How can a binder grip a surface where greasy leucine and phenylalanine side chains lie among charged groups and exposed backbone? This largely helical site on a phage integrase from Alphaproteobacteria asks a nanobody to cover nonpolar patches without leaving nearby polar groups short of partners.

Target sequence, possibly one domain of the protein: MPVSAPMPKPRMVKKTTKAPKAQPLMLSGALKRFVLDNPHASADTKKATQRAVDLFLQAFGDAPVSIIGGEKAGAFRDLLFSLPASLGKRKSSLTLEEEAQRAREEGLPTLSGKSVKNHMMRLSALWNQLHQREQITRNPWTGWNFENGQKTVRRSWTTKELALLASAS

Starting nanobody: EVQLLESGGGEVQPGGSLRLSCAASGFTLSNYNMSWYRQAPGKQREWVSVIAFHDYIAYAESVKGRFTISRDNAKNTLYLQMSSLRAEDTAVYYCAKQEYIRGDVSLYWGQGTLVTVKP

Predicted complex (target, then binder):
């Protein structure tokens, strides 16, 4: 019996996305649903939402919306701050990591806090719709500070302060 | 020309461990977000795990803490280390290459490798 039989010549079956009913809602599916459910949203809104989702998918891959929480939202924010401001202005074969590395090595301007905020806000708006449909229980895209390289969780500090005030009275 | 070949499946008792491999050819594995899916008999294929750039990793809740995705870029191979296996982990496991085109995700699949968890 051959110990290492020649690798069978499997024909890889090329498949697109599966039928949606029996699977958790993936982020790519949420984007398609958003476009279908909002036919009257402006072209700018649809394009901006698609752009933000595309960046997330390129960075972290597709995943169920239910498991995209604060850790992933923070990682995405940090990545966005490392990307060149020129991203998408010309065709590029570079991955997002390679784009970030090039920006650092060449000293290129990176995305502004306003640009990062806009991407995060588009994802927040998508999550608000998911929340209305009971597909998620929390929106991880709110409460972020958009100063470069800094992370501040305002709502967590407020909860602690409120507890302190309650105990003092 | 793009090929994904899964291996390492087999029978194992509950609580046991297996390591699945996915040998990739026709592309550089580290340039893509790579994932594992599984399909139990009579069920739809479900997402298990993804490894992305910077080795950013995520897992389905049902396998978190028991499964570890990894890759060896020199061997162009993706791995899934499975431990504490349960009867509900019985499935055909598929390696998938993800591509993104304007918010659309295209998946390229291997033929799969069967994992059976039996007493």
């Amino acid at each position: 019996m051959p110990v290492s039989a020649p690798m069978p010549k499997p024909r890889m079956v090329k498949k697109t996305t599966k039928a949606p009913k029996a699977q958790p809602l993936m982020l790519s599916g949420a984007l398609k649903r958003f476009v279908l459910d909002n036919p009257h949203a402006s072209a700018d809104t649809k394009k901006a939402t698609q752009r933000a989702v595309d960046l997330f998918l390129q960075a972290f891959g597709d995943a169920p919306v239910s498991i995209i929480g604060g850790e992933k939202a923070g990682a995405f924010r940090d990545l966005l701050f490392s990307l060149p401001a020129s991203l998408g202005k010309r065709k590029s074969s570079l991955t997002l990591e390679e784009e970030a590395q090039r920006a650092r090595e060449e000293g290129l301007p990176t995305l502004s806090g306003k640009s990062v905020k806009n991407h995060m806000m588009r994802l927040s708006a998508l999550w608000n719709q998911l929340h209305q449909r009971e597909q998620i229980t929390r929106n991880p895209w709110t409460g972020w500070n958009f100063e470069n390289g800094q992370k501040t969780v305002r709502r967590s500090w407020t909860t602690k302060e409120l507890a302190l005030l309650a105990s003092a009275s | 020309e793009v090929q994904l070949l899964e291996s390492g499946g087999g029978e194992v008792q509950p609580g046991g461990s297996l390591r699945l491999s996915c040998a990739a050819s026709g592309f550089t594995l580290s340039n893509y977000n790579m994932s594992w899916y599984r399909q139990a008999p009579g069920k739809q294929r479900e997402w298990v795990s993804v490894i992305a750039f910077h080795d950013y990793i995520a897992y389905a809740e049902s396998v978190k803490g028991r499964f570890t995705i990894s890759r060896d870029n020199a061997k162009n191979t993706l791995y899934l280390q499975m431990s504490s296996l349960r009867a509900e982990d019985t499935a055909v496991y598929y390696c998938a290459k993800q591509e993104y085109i304007r918010g659309d995700v295209s998946l390229y699949w291997g033929q799969g490798t069967l994992v059976t968890v039996k007493p």

All structures and outcomes here come from calculation, not experiment. Numbering runs sequentially along each chain, following no antibody scheme. Each step makes replacements in the parent, the best design so far.

How does N33Y+A58D+Y100W fare? Binder Asn33 in CDR1 hydrogen-bonds to the backbone of target Leu57 and Gln58, while binder Ala58 grazes target Ile67 and Lys72. Tyr100 in CDR3 lies against target Leu57 and Gln58, bonding to the leucine's backbone.

Prediction: It comes out far behind, and the parent stays. No reliable binding geometry emerges, so no single replacement can be blamed.

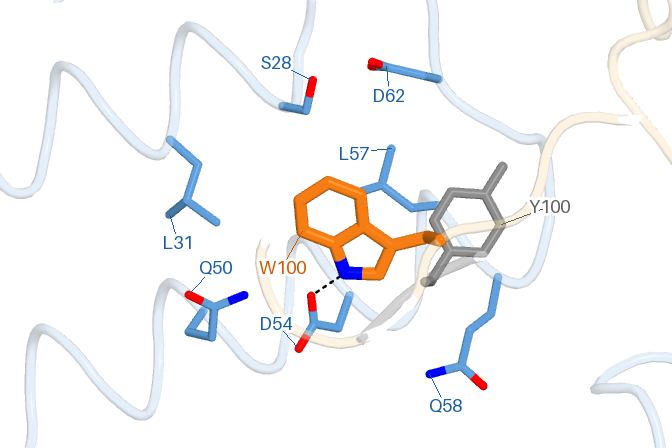
Y100W near target Leu57 and Gln58, with the old side chain gray, the new one orange and target residues blue. Only one of the repeated predictions is pictured each time, with dashes for its possible hydrogen bonds; the text follows the consensus of the predictions, so the two can differ.

What does V50H do? This CDR2 valine only brushes target Phe60, Gly61 and Asp62.

Prediction: The variant comes out behind and is dropped. His50 hydrogen-bonds to the backbone of target Phe60, but the binder shifts, suggesting that fitting the larger, polar ring costs more than the bond returns.

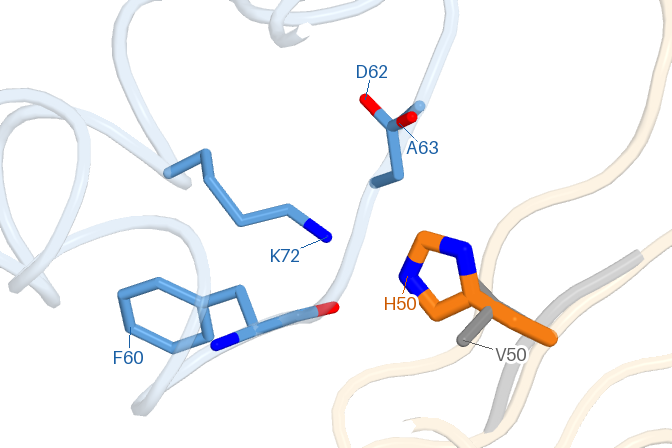
V50H near target Phe60 and Asp62, with the old binder laid onto the new pose.

What about Y100I, replacing the tyrosine that contacts target Leu57 and Gln58 and bonds to the backbone there?

Prediction: It comes out ahead and becomes the parent. Ile100 loses the hydrogen bond but keeps both neighbors, and binder Arg102 settles against target Gln50 as the pose adjusts. A smaller side chain may let the loop sit more comfortably.

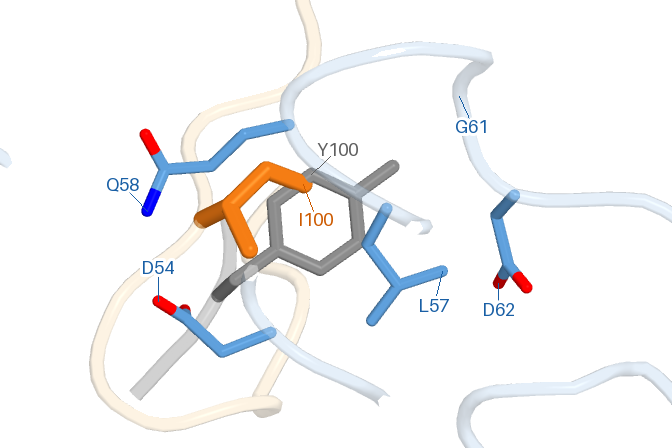
Y100I beside target Leu57 and Gln58.

Where does Y56L land? Tyr56 in CDR2 rests against target Phe60 and Lys72.

Prediction: Far behind, so tyrosine stays. Leu56 keeps only Phe60, and the repositioned binder loses contacts from its Trp47 to target Ala63 and its Arg102 to target Gln50. A flat ring probably spans Phe60 and Lys72 better than a branched chain does.

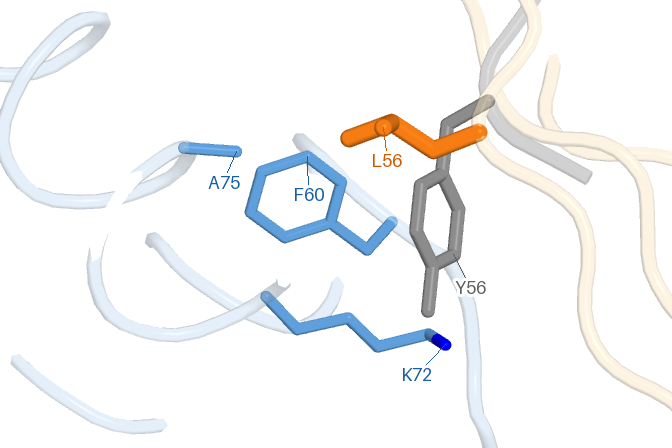
Y56L with target Phe60, Lys72 and Ala75.

What follows from N31Y? Binder Asn31 lightly touches target Thr95 and Glu98.

Prediction: The design falls behind and is set aside. Tyr31 touches the same pair just as lightly, so the contacts do not explain the result.

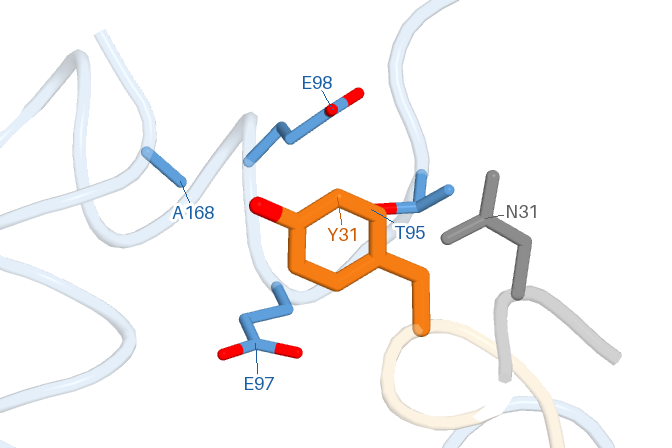
N31Y near target Thr95 and Glu98.

How does I100F compare, given that binder Ile100 leans on target Leu57 and Gln58?

Prediction: Phenylalanine comes out behind, leaving the parent in place. It meets the same residues, but binder Arg102 loses target Gln50, and binder Gly103 loses its backbone hydrogen bond to target Asp54. An aromatic ring here seems to hinder the neighboring loop residues.

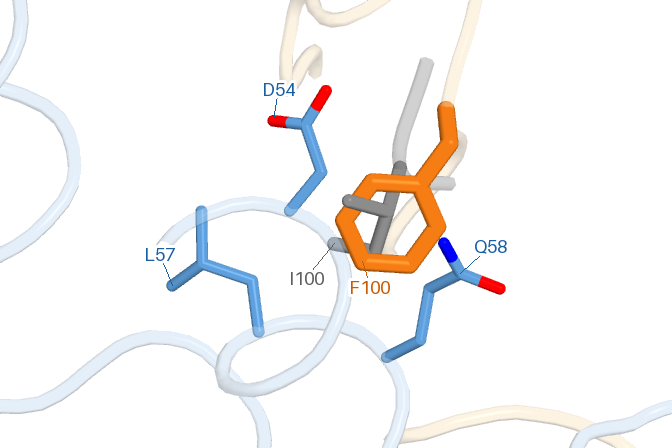
I100F with target Asp54, Leu57 and Gln58.

What happens with Y56W+G103P? Binder Tyr56 contacts target Phe60 and Lys72, and the backbone of binder Gly103 bonds to target Asp54.

Prediction: The pair comes out far behind and is discarded. Trp56 keeps both contacts, but Pro103 loses the bond. The shifted binder also loses contacts with target Gln50 and Glu97, although its Gln98 gains a bond to target Leu57. Proline's lack of a backbone NH is a plausible cause, but tryptophan's bulk may contribute.

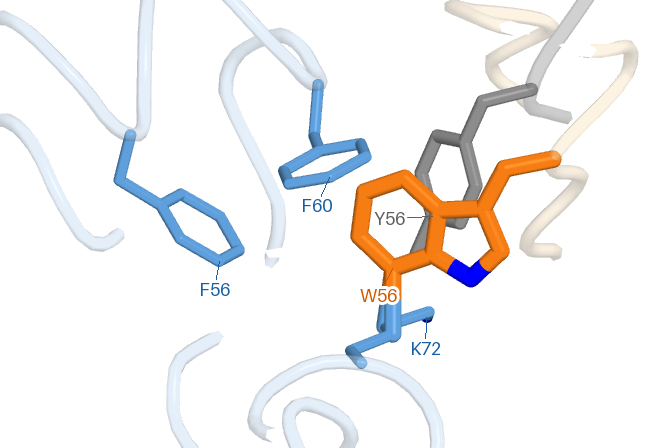
Y56W beside target Phe60 and Lys72.

And N33P? Binder Asn33 bonds to the backbone of target Leu57 and Gln58 and sits against Gly61.

Prediction: This step comes out ahead and is carried forward. Pro33 gives up those bonds and nestles against target Gln58, Phe60 and Gly61. In the new pose, binder Tyr32 meets target Thr95, binder Phe53 meets target Leu79, and binder Gln98 bonds to the backbone of target Leu57. The compact ring's fit apparently outweighs interactions lost at target Gln50, Asp62 and Glu97.

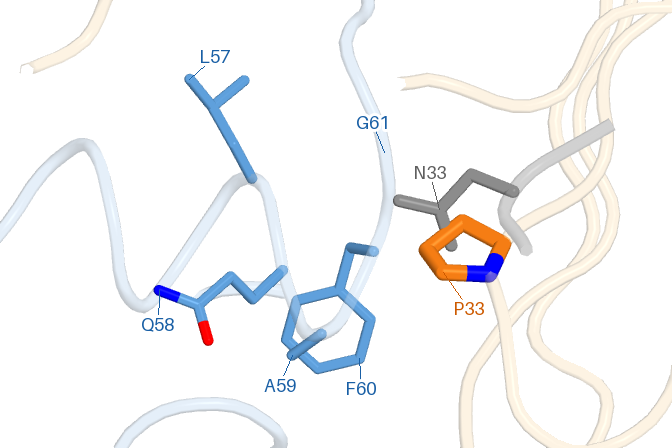
N33P with target Gln58, Phe60 and Gly61.

What is the effect of I100V? Binder Ile100 now contacts target Asp54, Leu57 and Gln58.

Prediction: It comes out about level, and the parent stays. Val100 reaches the same residues after a shift, so isoleucine's extra carbon appears to add little.

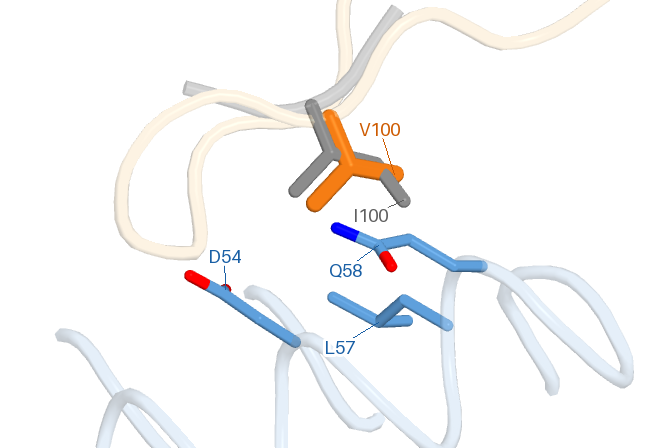
I100V beside target Asp54, Leu57 and Gln58.

How does D104Y do? In this parent, binder Asp104 only skims target Lys32.

Prediction: The two designs are roughly even, and aspartate is retained. Tyr104 lies against the lysine, perhaps trading a weak charge attraction for packing of similar worth.

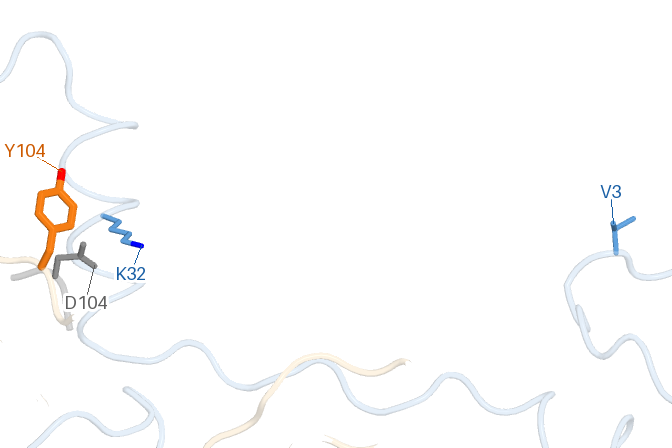
D104Y near target Val3 and Lys32.

What comes of F53W+R102Y+V105I? Binder Phe53 contacts target Ala59, Phe60, Leu79 and Glu97, with a backbone-to-backbone bond to Ala59. Binder Arg102 grazes target Gln50 and Asp54, and binder Val105 touches target Ser28.

Prediction: Together they come out about level, and none is kept. Trp53 holds the bond but loses packing against Ala59, Tyr102's backbone bonds to Gln50, and Ile105 adds target Leu57 and Asp62. Gains and costs may be cancelling.

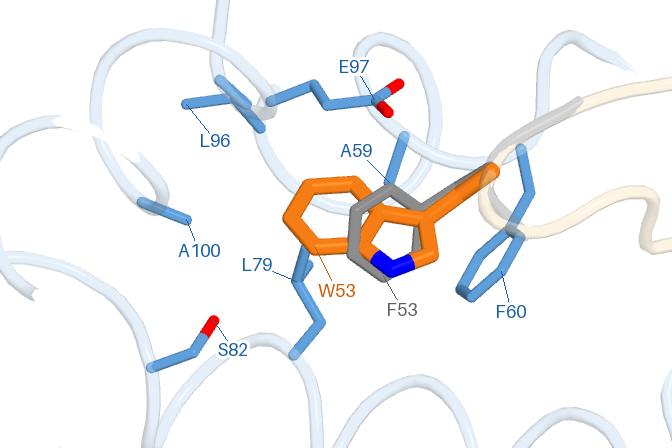
F53W among target Ala59, Phe60, Leu79 and Glu97.

Where does A52D place? Ala52 in CDR2 sits against target Phe60.

Prediction: Behind the parent, which is kept. Asp52 still touches Phe60 and forms a salt bridge with target Lys72. However, binder Phe53 loses its bond to target Ala59 and its contact with Leu79, while binder Tyr56 trades target Phe60 for Glu71. A larger, charged group likely displaces the loop from the nonpolar patch.

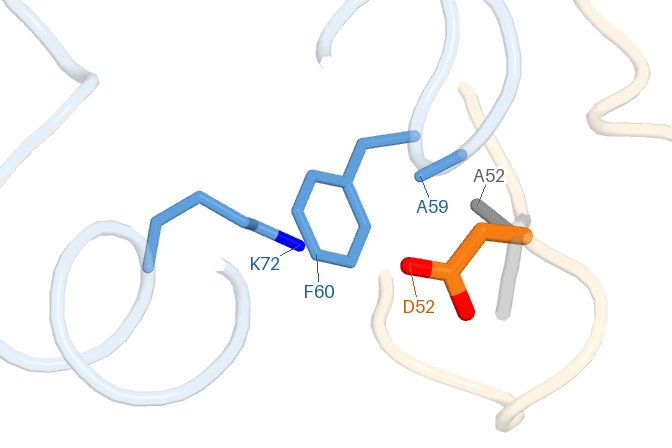
A52D with target Ala59, Phe60 and Lys72.

What does Y32V+F53Y bring? Binder Tyr32 rests on target Thr95, and binder Phe53 on target Ala59, Phe60, Leu79 and Glu97.

Prediction: The pair comes out ahead, giving a new parent. Val32 scarcely reaches Thr95, while Tyr53 preserves phenylalanine's contacts and backbone bond. The contacts reveal neither the reason nor which replacement matters.

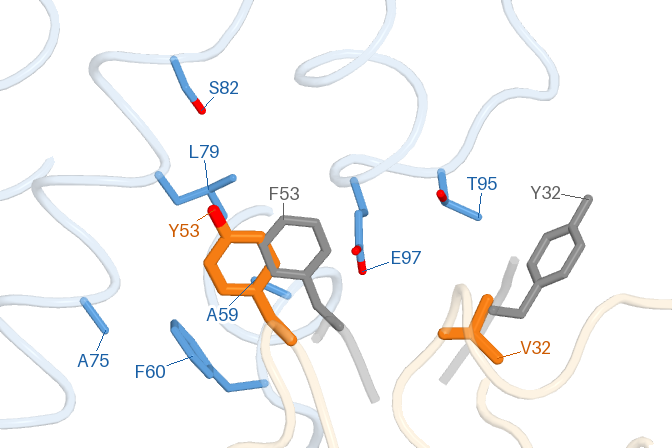
F53Y and Y32V near target Phe60, Leu79, Thr95 and Glu97.

How does A52G+Y56H+I100K turn out? Binder Ala52 touches target Phe60, binder Tyr56 touches target Phe60 and Lys72, and binder Ile100 touches target Asp54, Leu57 and Gln58.

Prediction: It comes out ahead, and all three are carried forward. His56 keeps tyrosine's partners, adds target Ala75 and hydrogen-bonds to target Glu71. Gly52 makes only faint contact, and Lys100 none that persists. With the binder repositioned, its Ile57 backbone bonds to target Lys72 and its Asp104 forms a salt bridge with target Lys32. These polar pairings may explain the gain, though no replacement can be credited alone.

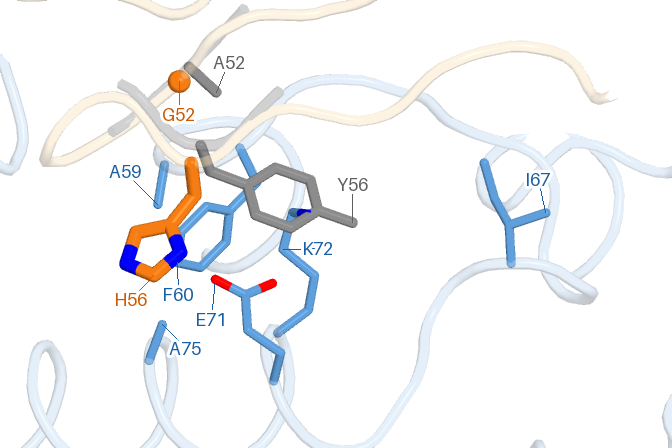
Y56H and A52G with target Phe60, Glu71, Lys72 and Ala75.

What about I101V? Binder Ile101 now covers target Asp54, Leu57 and Gln58.

Prediction: The result is about level, so isoleucine remains. Val101 covers the same patch, suggesting that either branched side chain suffices.

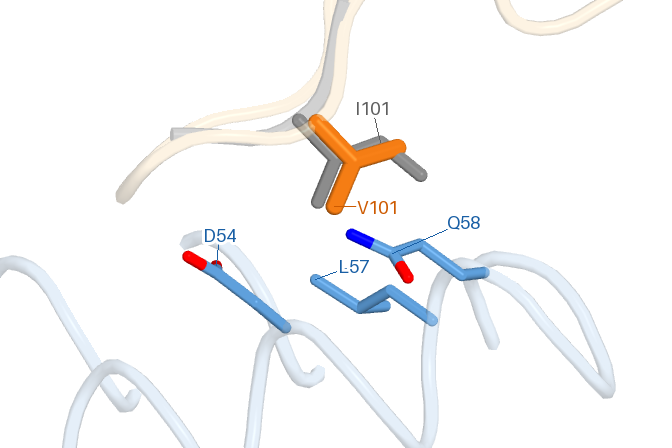
I101V beside target Asp54, Leu57 and Gln58.

How does S30D fare? Binder Ser30 makes glancing contact with target Glu97.

Prediction: It roughly ties with the parent and is not adopted. Asp30 is equally peripheral, probably too loosely placed for the like charges to matter.

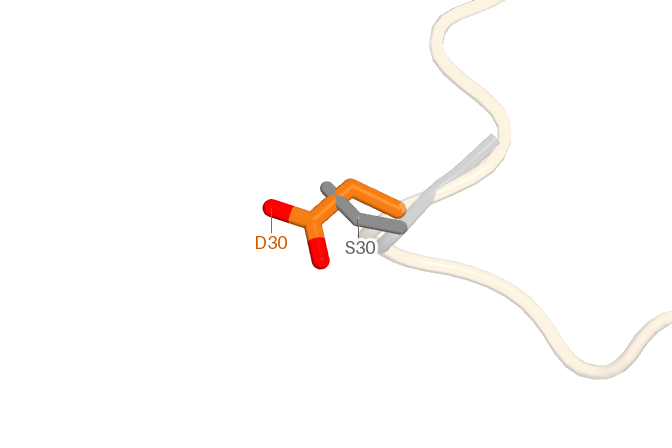
S30D, with no target residue close enough to be drawn.

What does R102N+D104N do? Binder Arg102 brushes target Gln50 and Asp54, while binder Asp104 has its salt bridge to target Lys32.

Prediction: The pair comes out about even, and the parent stands. Asn102 hydrogen-bonds to Gln50 and Asn104 to Lys32, but the salt bridge goes, as does the bond from binder Gln98 to target Asp62. The exchanges plausibly balance.

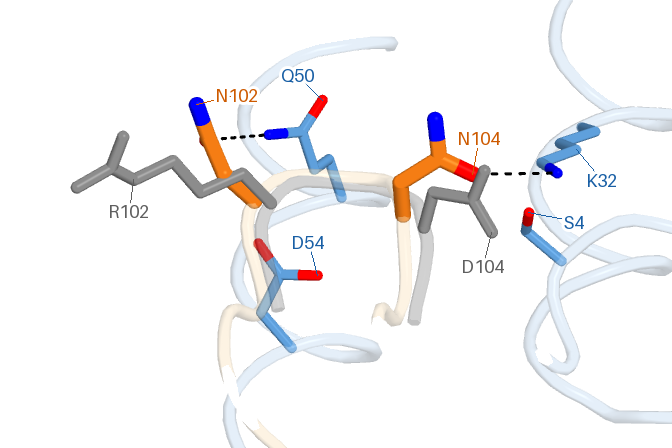
D104N and R102N near target Lys32, Gln50 and Asp54.

The best design overall carries Y32V+N33P+A52G+F53Y+Y56H+Y100K and comes out far ahead of the start in the prediction, with a confidently modelled interface.

Its sequence: EVQLLESGGGEVQPGGSLRLSCAASGFTLSNVPMSWYRQAPGKQREWVSVIGYHDHIAYAESVKGRFTISRDNAKNTLYLQMSSLRAEDTAVYYCAKQEKIRGDVSLYWGQGTLVTVKP

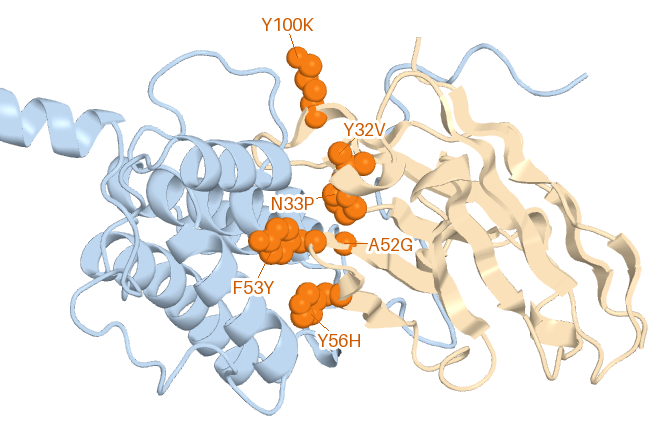
The whole final complex, with the target pale blue, the binder pale orange and side chains that differ from the start as orange spheres.

The predictions favor a binder that surrounds target Phe60, using a compact proline at position 33, a small uncharged residue at 52 and rings at 53 and 56. Binder Tyr53 reaches target Leu79 and pairs its backbone with target Ala59, while binder His56 combines packing with a bond to target Glu71, though both were introduced alongside other replacements. Framework Trp47 covers target Met26, Ala63, Pro64 and Ile67.

In CDR3, the favored design uses Gln98 to bond to the target backbone, isoleucine at 101 (valine does about as well) and valine at 105 to cover target Leu57, and Gly103 for a backbone bond to target Asp54. Binder positions 102 and 104 appear tolerant. The predictions argue against aromatic rings at binder position 100, leucine at 56, aspartate at 52, histidine at 50 and tyrosine at 31, and against the combinations Y56W+G103P and N33Y+A58D+Y100W. A new hydrogen bond or salt bridge is not by itself enough to improve predicted binding, so each should be weighed against what happens to the packing around it.